Scientist: Which surface does this nanobody cover on its target, a bacterial polymerase nucleotidyl transferase domain-containing protein?

The target sequence is: MTTISPKVEVSRDEIAAFCQRWQITEFALFGSILRDDFRPDSDVDVLVSFAPEAKWSLWDIIKMKEELKTKFSREVDFVEKECLRNPFRRYEILSTKQVIYAAQ

The starting nanobody is: QVQLVQSGGGLVQAGGSLRLSCAASVRLSSIRVNGWYRQAPGKQRELVADILGPVIVIYADSGKGRFTISRDNAKNTVYLQMNRLKPEDTAVYYCHAQLAPRGSEDAWGQGTQVTVSS

Predicted starting complex, target first:
């Protein structure tokens, strides 16, 4: 039995441009995309921090998810770092994330 | 204590190819991120390509279509195949790895010079 692991190729430059347009200061991946249990139909878990002055509506978040869906070729779960309230979940995510873009 | 030992590199004419290799002192399954960066004289170190986990590659557009990153877990080695090299690719290339999340530290290879002559 042959196990097939899909390859997902993402441009760092496109992610950086996306972050600059949406005032994102840190962009990271977490969850199953970083582990062996990722499936071809799995969503991509994304953690972002916005600049303090950013004021995005729910519709803006939907636009962001649609742009990312194109870049990752699959659905994206978009999580805002400052909205993580549970300290144990927050710690687990922050200790397992992989940062792709950080301002400055 | 992770050590990354690089091989490959050297002088090649424009249009040529090189394959860089980077052997790790620990199993690659213990490494969350590994890949390649480069630094040209007077420039900052920049990403070439990283493998994040088992399925995702993050790449810089500068090598798009010309560079391919791969790894061989049995040999604990990550490779960068560079085709259609240009003088602009001249730089010191560094292998990079990041270990398990807790207490993890970045490890860097010693660097290898790639020089592409016109």
């Amino acid at each position: 039995m042959t196990t097939i692991s899909p390859k997902v190729e993402v441009s760092r430059d496109e992610i950086a441009a996306f972050c600059q347009r949406w005032q994102i200061t840190e962009f990271a991946l977490f969850g199953s995309i970083l582990r062996d249990d990722f499936r071809p139909d799995s969503d991509v878990d994304v953690l972002v921090s916005f600049a303090p002055e950013a004021k995005w509506s729910l519709w803006d978040i939907i636009k962001m998810k649609e742009e990312l869906k194109t870049k990752f070729s699959r659905e994206v779960d978009f999580v805002e770092k400052e909205c993580l309230r549970n300290p144990f979940r927050r710690y687990e995510i922050l200790s397992t994330k992989q940062v792709i873009y950080a301002a400055q | 204590q992770v050590q990354l030992v690089q091989s490959g590199g050297g002088l090649v004419q424009a249009g040529g190819s090189l394959r860089l290799s980077c052997a790790a002192s620990v199993r690659l399954s213990s490494i969350r991120v590994n890949g390649w960066y480069r630094q040209a004289p007077g420039k900052q170190r920049e990403l070439v390509a990283d493998i994040l986990g088992p399925v995702i590659v993050i790449y810089a557009d500068s090598g798009k279509g010309r560079f391919t990153i791969s790894r061989d877990n049995a040999k604990n080695t990550v490779y960068l195949q560079m085709n259609r090299l240009k003088p602009e690719d001249t730089a010191v290339y560094y292998c990079h790895a990041q270990l398990a999340p807790r207490g993890s530290e970045d490890a860097w290879g010693q660097g290898t010079q790639v020089t592409v002559s016109s």

Colleague: It covers a strand near the target's N-terminus and the neighbouring hydrophobic side chains. All structures and effects here come from computation rather than experiment. Numbering runs sequentially along each chain, without an antibody scheme.

In the binder's CDR2, Val55, Val57 and Tyr59 form backbone hydrogen bonds along target Val8, Val10 and Arg12. Between them, binder Ile56 and Ile58 rest against mostly nonpolar residues. In CDR1, Arg32 bonds to the backbone of target Thr96, and Val33 meets target Gln98.

Scientist: What does Asn34→Met do in the binder's CDR1?

Colleague: Computed binding goes up, and Met34 is carried forward. Neither side chain touches the target consistently, so the effect is probably indirect. Elsewhere, binder Ile56 gains contact with target Leu29, and binder Asp72 and Tyr79 reach target Thr2 and Thr3.

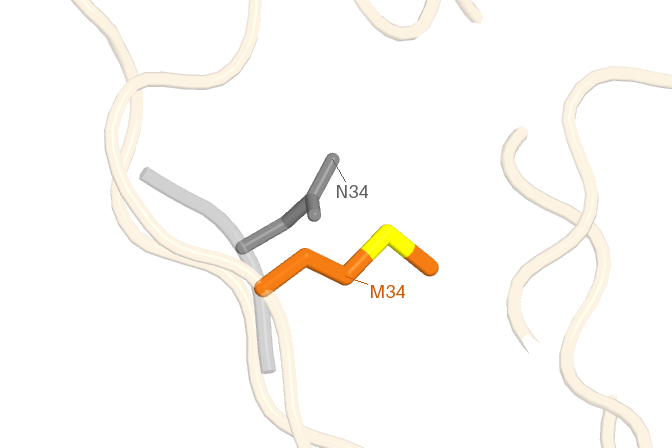
Asn34→Met is shown with the old side chain gray and the new one orange; target residues, otherwise blue, are too distant to appear. The close-ups each come from a single predicted structure, whose polar contacts are dashed; the text follows the consensus of the predictions, so the two can differ.

Scientist: What about adding Ile56→Met, Ile58→Leu and Ala100→Arg?

Colleague: Together they are expected to enhance affinity, and all three stay. Met56 keeps target Val8, Leu29, Ile33 and Phe72, Leu58 keeps target Arg12 and Ile100, and both add Val10. In CDR3, Arg100 grazes target Leu34, where alanine had no lasting contact. Better filling of the hydrophobic patch is plausible, though no single substitution can take the credit.

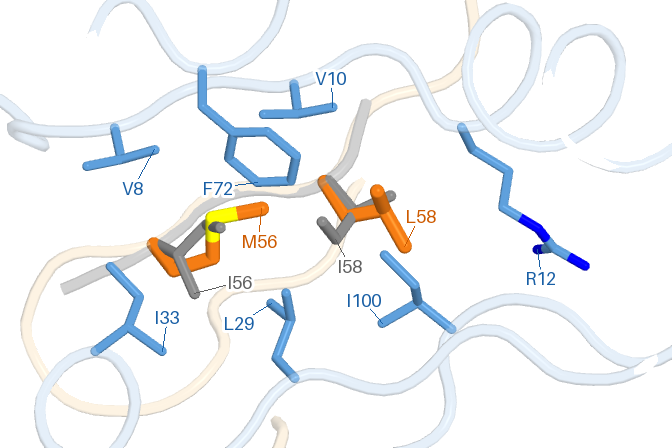
Ile56→Met and Ile58→Leu are shown among target Val8, Val10, Arg12, Leu29, Ile33, Phe72 and Ile100.

Scientist: And Val57→Ile, in CDR2?

Colleague: Computed binding is essentially unchanged, so valine stays. Both β-branched residues suit a strand, and both make backbone bonds to target Val8 and Val10 while leaning on Glu9.

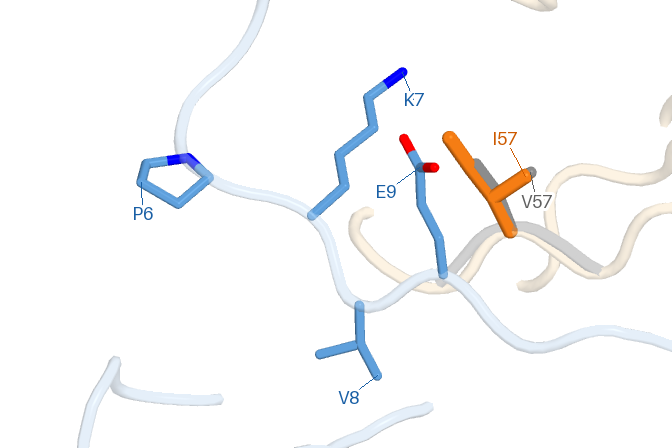
Val57→Ile appears beside target Pro6, Lys7, Val8 and Glu9.

Scientist: How does nearby Val55→Met fare?

Colleague: Predicted affinity stays about level, and the substitution is not kept. Methionine preserves the backbone bond to target Val8 and the contact with Phe38, while trading Ile33 for Pro6. That looks like an even exchange of nonpolar contacts.

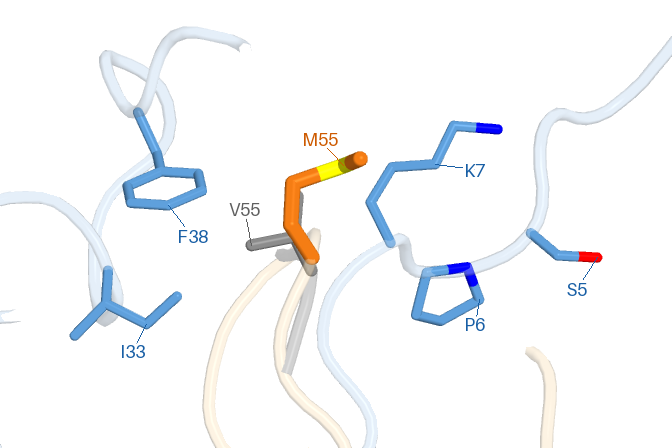
Val55→Met is drawn with target Pro6, Ile33 and Phe38.

Scientist: Suppose a design combines Val55→Ile, Tyr59→Leu and Arg100→Phe.

Colleague: Computed binding goes down relative to the best design so far. Ile55 adds contacts with target Lys7, but Leu59 loses tyrosine's packing against target Val10 and Ser11, keeping Glu9 and the backbone bonds. Phe100 gives up the light touch on target Leu34. Losing the tyrosine ring may matter, but this design cannot separate the effects.

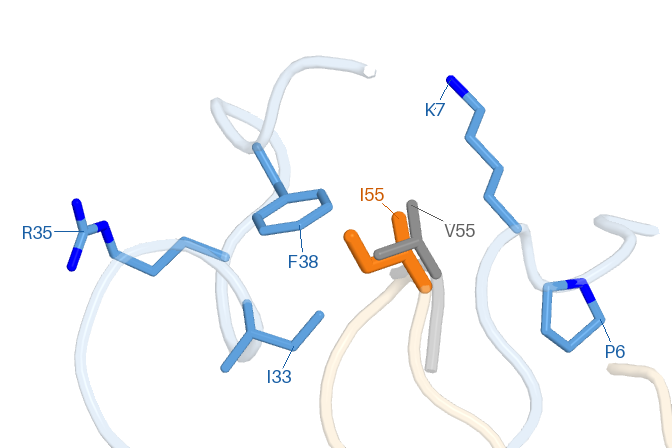
Val55→Ile is shown near target Pro6, Lys7, Ile33, Arg35 and Phe38.

Scientist: What happens with Leu58→Met?

Colleague: It is expected to reduce affinity. Methionine meets the same target residues, Val10, Arg12 and Ile100, and binder Asp50 even gains a salt bridge to Arg12, so the contacts do not explain the drop. Perhaps the more flexible side chain costs more to hold still.

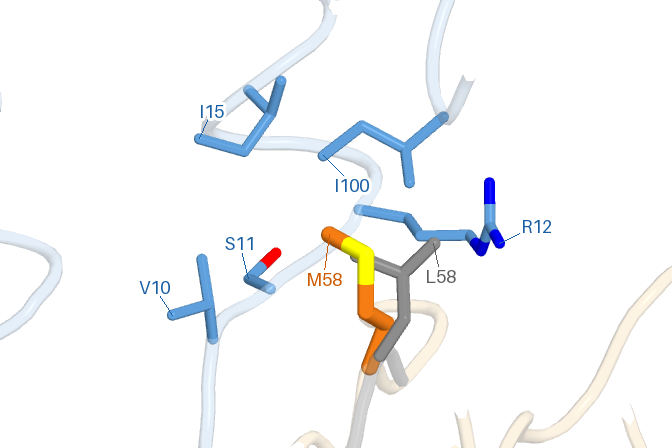
Leu58→Met appears with target Val10, Arg12 and Ile100.

Scientist: And Arg32→Ser, Pro54→Ser and Leu58→Lys together?

Colleague: Computed binding falls sharply, and no reliable complex is predicted. Previously, Arg32 bonded to target Gln98, Pro54 in CDR2 lay against target Arg35 and Asp36, and Leu58 covered its mostly nonpolar site. Lysine would bring positive charge beside target Arg12, a possible cause, although either serine could contribute.

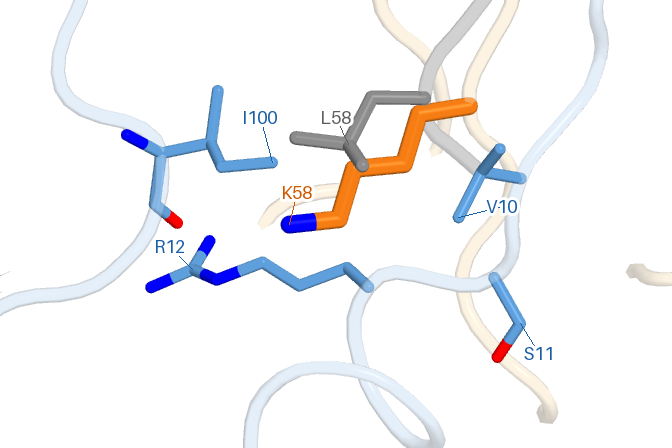
Leu58→Lys is overlaid on the earlier pose, beside target Val10, Ser11, Arg12 and Ile100.

Scientist: What does Leu52→Ile do in CDR2?

Colleague: Computed binding goes up, making this the best design so far. Leucine rested on target Gln98, whereas isoleucine lightly brushes Leu34, Gln98 and Ile100. Binder Arg32 gains packing against target Leu34 and a bond to the Thr96 backbone, while binder Arg102 lets go of target Lys97. Moving the side chain's branch point may help by letting Arg32 settle.

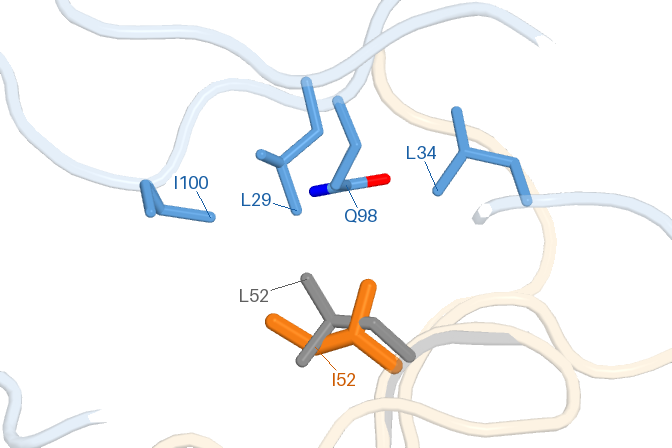
Leu52→Ile is drawn among target Leu29, Leu34, Gln98 and Ile100.

Scientist: With Ile52 in place, what about Leu58→Trp?

Colleague: That is expected to reduce affinity greatly. The binder can no longer be placed with confidence. Tryptophan is probably too bulky for the space leucine occupies among target Val10, Arg12 and Ile100.

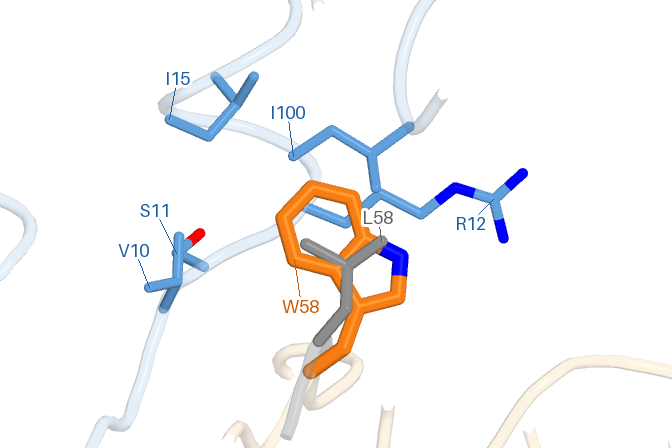
Leu58→Trp is shown with target Val10, Ser11, Arg12, Ile15 and Ile100.

Scientist: And next door, Tyr59→Asn?

Colleague: Computed binding goes down. The backbone bonds to target Val10 and Arg12 survive, but packing against Glu9, Val10 and Ser11 disappears. A small polar side chain apparently cannot replace a broad ring lying over the strand.

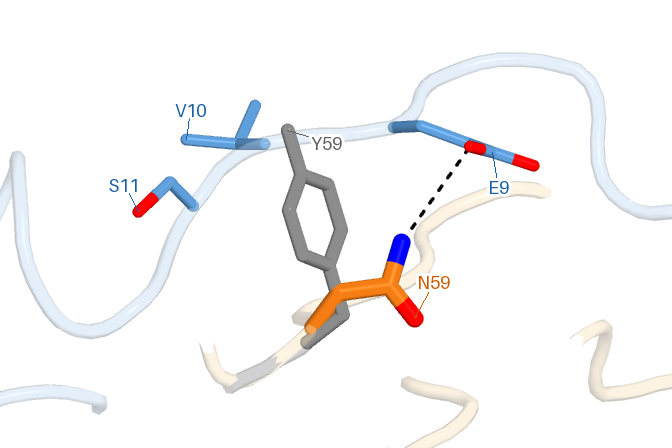
Tyr59→Asn appears alongside target Glu9, Val10 and Ser11.

Scientist: How does a design with Pro54→Glu, Val55→Ile and Val57→Leu compare?

Colleague: Its computed binding drops steeply. Proline touched target Leu34 and Arg35; glutamate makes a backbone bond to Lys7 but sits near the like charge of Asp36. Ile55 broadens its nonpolar contacts and Leu57 retains valine's, yet binder Arg32 loses target Leu34 and Thr96. Charge repulsion and a less rigid loop are both possible causes, neither isolated here.

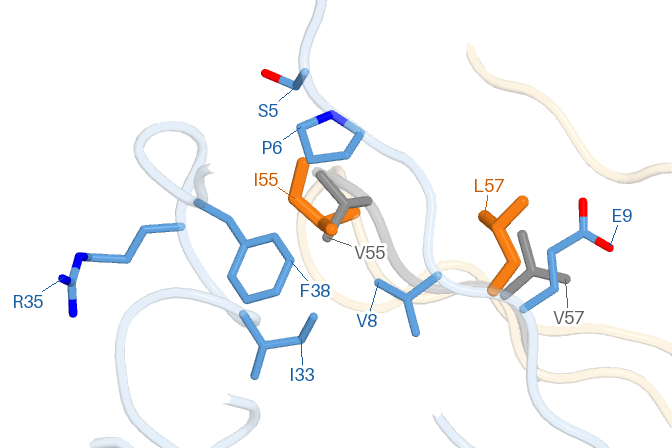
Val55→Ile and Val57→Leu are shown with target Pro6, Val8, Glu9, Ile33 and Phe38.

Scientist: What follows from Ile52→Thr?

Colleague: A large loss of affinity is expected. Isoleucine's light contacts vanish and the binder shifts. Its Arg32 leaves target Leu34 and Thr96, and its Val33 leaves target Gln98. Threonine is also β-branched, so branching alone seems insufficient without nonpolar bulk.

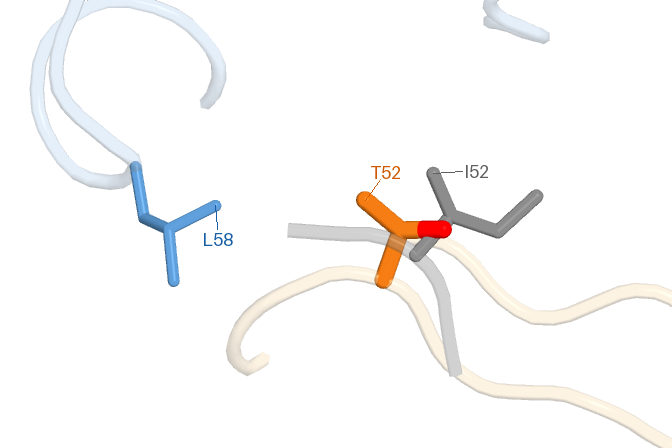
Ile52→Thr is shown near the target's own Leu58, with the old binder laid onto the new pose.

Scientist: And Ile52→Asp?

Colleague: Computed binding goes far down, with no dependable arrangement of the two proteins. Aspartate would put a charge where isoleucine approaches target Leu34, Gln98 and Ile100, probably shedding water with no opposite charge there to compensate.

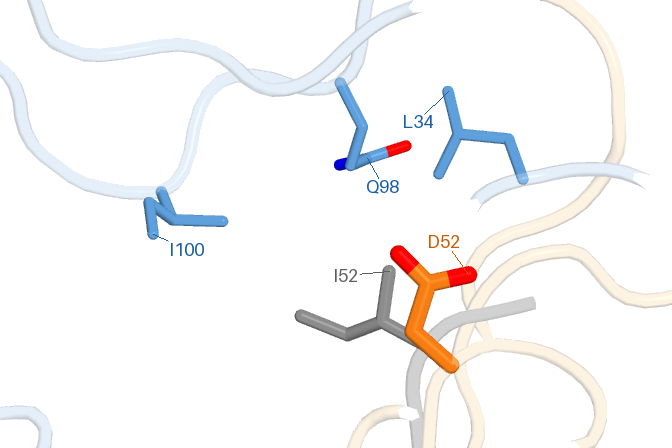
Ile52→Asp is superimposed on the earlier pose, near target Leu34, Gln98 and Ile100.

Scientist: What about combining Arg32→Gln, Pro54→Arg and Val57→Pro?

Colleague: The combination is expected to reduce affinity severely. The binder docks differently: Gln32 meets target Glu80 and Cys83, Arg54 pairs with target Asp43, and Pro57 skims target Arg89. Proline lacks the amide hydrogen that Val57 can offer in pairing with target Val8 and Val10, so it may break that pairing, though all three positions lose their former partners.

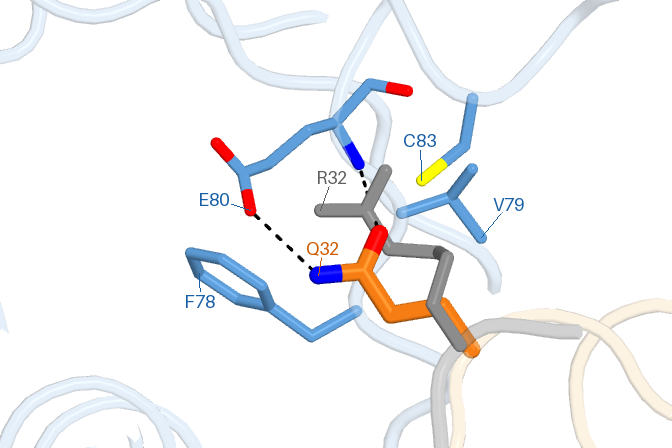
Arg32→Gln appears with target Phe78, Val79, Glu80 and Cys83, with the old binder laid onto the new pose.

Scientist: How does Leu58→Glu fare?

Colleague: Computed binding plunges, and the prediction yields no trustworthy complex. Target Arg12 might look like a salt-bridge partner, but leucine also touches Val10 and Ile100. The site seems to need nonpolar packing more than a complementary charge.

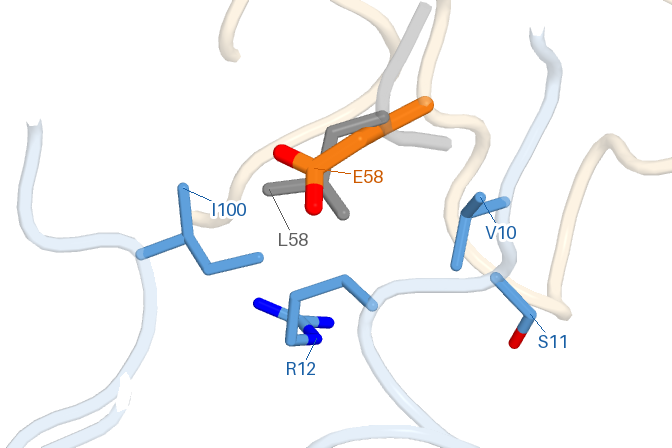
Leu58→Glu is placed on the earlier pose, beside target Val10, Ser11, Arg12 and Ile100.

Scientist: And Val57→Lys?

Colleague: It is expected to reduce affinity markedly. Lysine keeps valine's backbone bonds and touches target Glu9, without forming a salt bridge. Although binder Asp50 gains one with target Arg12, Val55 loses its backbone bond to target Val8, and Tyr59 loses packing against target Val10 and Ser11. Lysine may support the strand less well than a β-branched residue, loosening its neighbours.

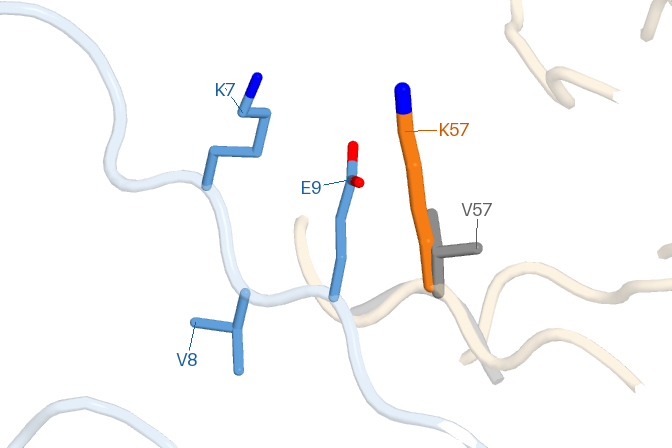
Val57→Lys is drawn next to target Lys7, Val8 and Glu9.

Scientist: What do Ile52→Leu, Pro54→Ala and Leu58→Ile do together?

Colleague: Computed binding goes down. Leu52 presses against target Leu34 and Gln98, while binder Arg32 loses target Leu34 and Thr96. Ala54 meets target Asp36 instead of Leu34 and Arg35, and Ile58 misses target Val10. Undoing the earlier gain at position 52 probably contributes, but each substitution's share is unknown.

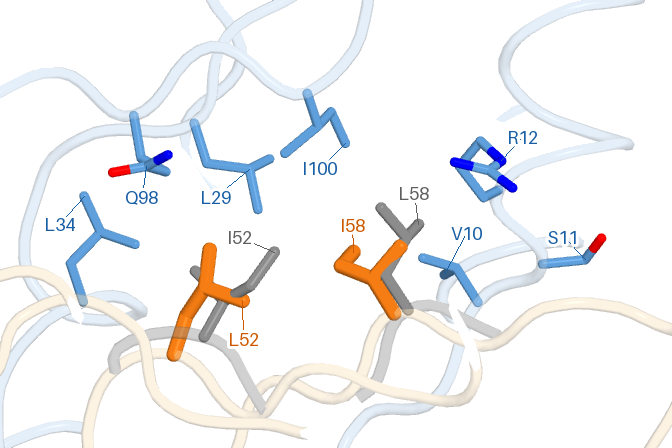
Leu58→Ile and Ile52→Leu are shown with target Val10, Arg12, Leu34, Gln98 and Ile100.

Scientist: What about Arg32→Pro, in CDR1?

Colleague: This is expected to reduce affinity. Arginine lay against target Leu34 and Gln98 and hydrogen-bonded to Thr96 and Gln98. Proline, short and unable to donate such bonds, only just reaches Gln98. A new backbone bond from binder Pro101 to target Gln98 apparently does not compensate.

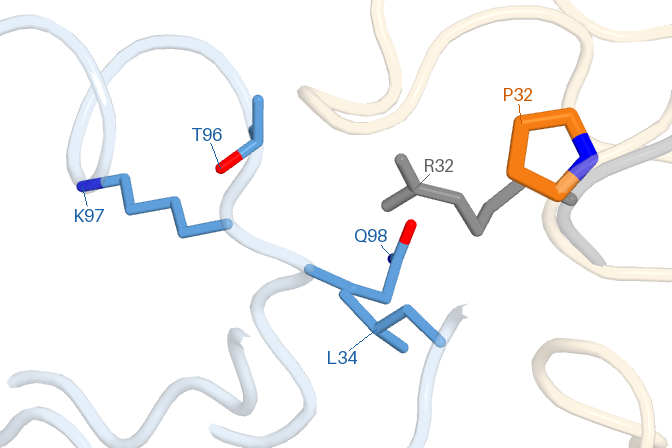
Arg32→Pro appears beside target Leu34, Thr96, Lys97 and Gln98.

Scientist: Which design comes out best overall?

Colleague: The one carrying Asn34→Met, Leu52→Ile, Ile56→Met, Ile58→Leu and Ala100→Arg. Its computed binding is far above the starting nanobody's, and its interface is confidently predicted.

Its sequence is: QVQLVQSGGGLVQAGGSLRLSCAASVRLSSIRVMGWYRQAPGKQRELVADIIGPVMVLYADSGKGRFTISRDNAKNTVYLQMNRLKPEDTAVYYCHAQLRPRGSEDAWGQGTQVTVSS

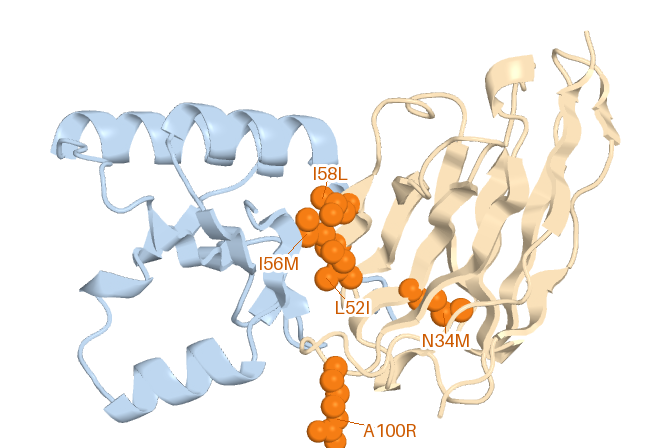
The whole complex shows the target in pale blue and the binder in pale orange, with side chains changed from the start as orange spheres.

Scientist: So what does this target want from a binder?

Colleague: The predictions favor a CDR2 strand whose backbone pairs with target Val8, Val10 and Arg12, supported by closely fitting nonpolar side chains. On the binder, that means valine or methionine at 55, valine or isoleucine at 57, leucine at 58 and tyrosine at 59. Met56 fits against target Val10, Leu29, Ile33 and Phe72, and Pro54 against target Leu34 and Arg35, although neither binder position is varied alone.

Beside the strand, they favor binder Arg32 bonding to target Thr96 and Gln98, along with binder Ile52 and Met34, which help despite little or no direct contact.

They disfavor charge at 52, 57 or 58, even where an opposite charge lies nearby. They also argue against threonine at 52, methionine and especially tryptophan at 58, a small polar residue at 59, and proline at 32 or, less certainly, within the paired strand.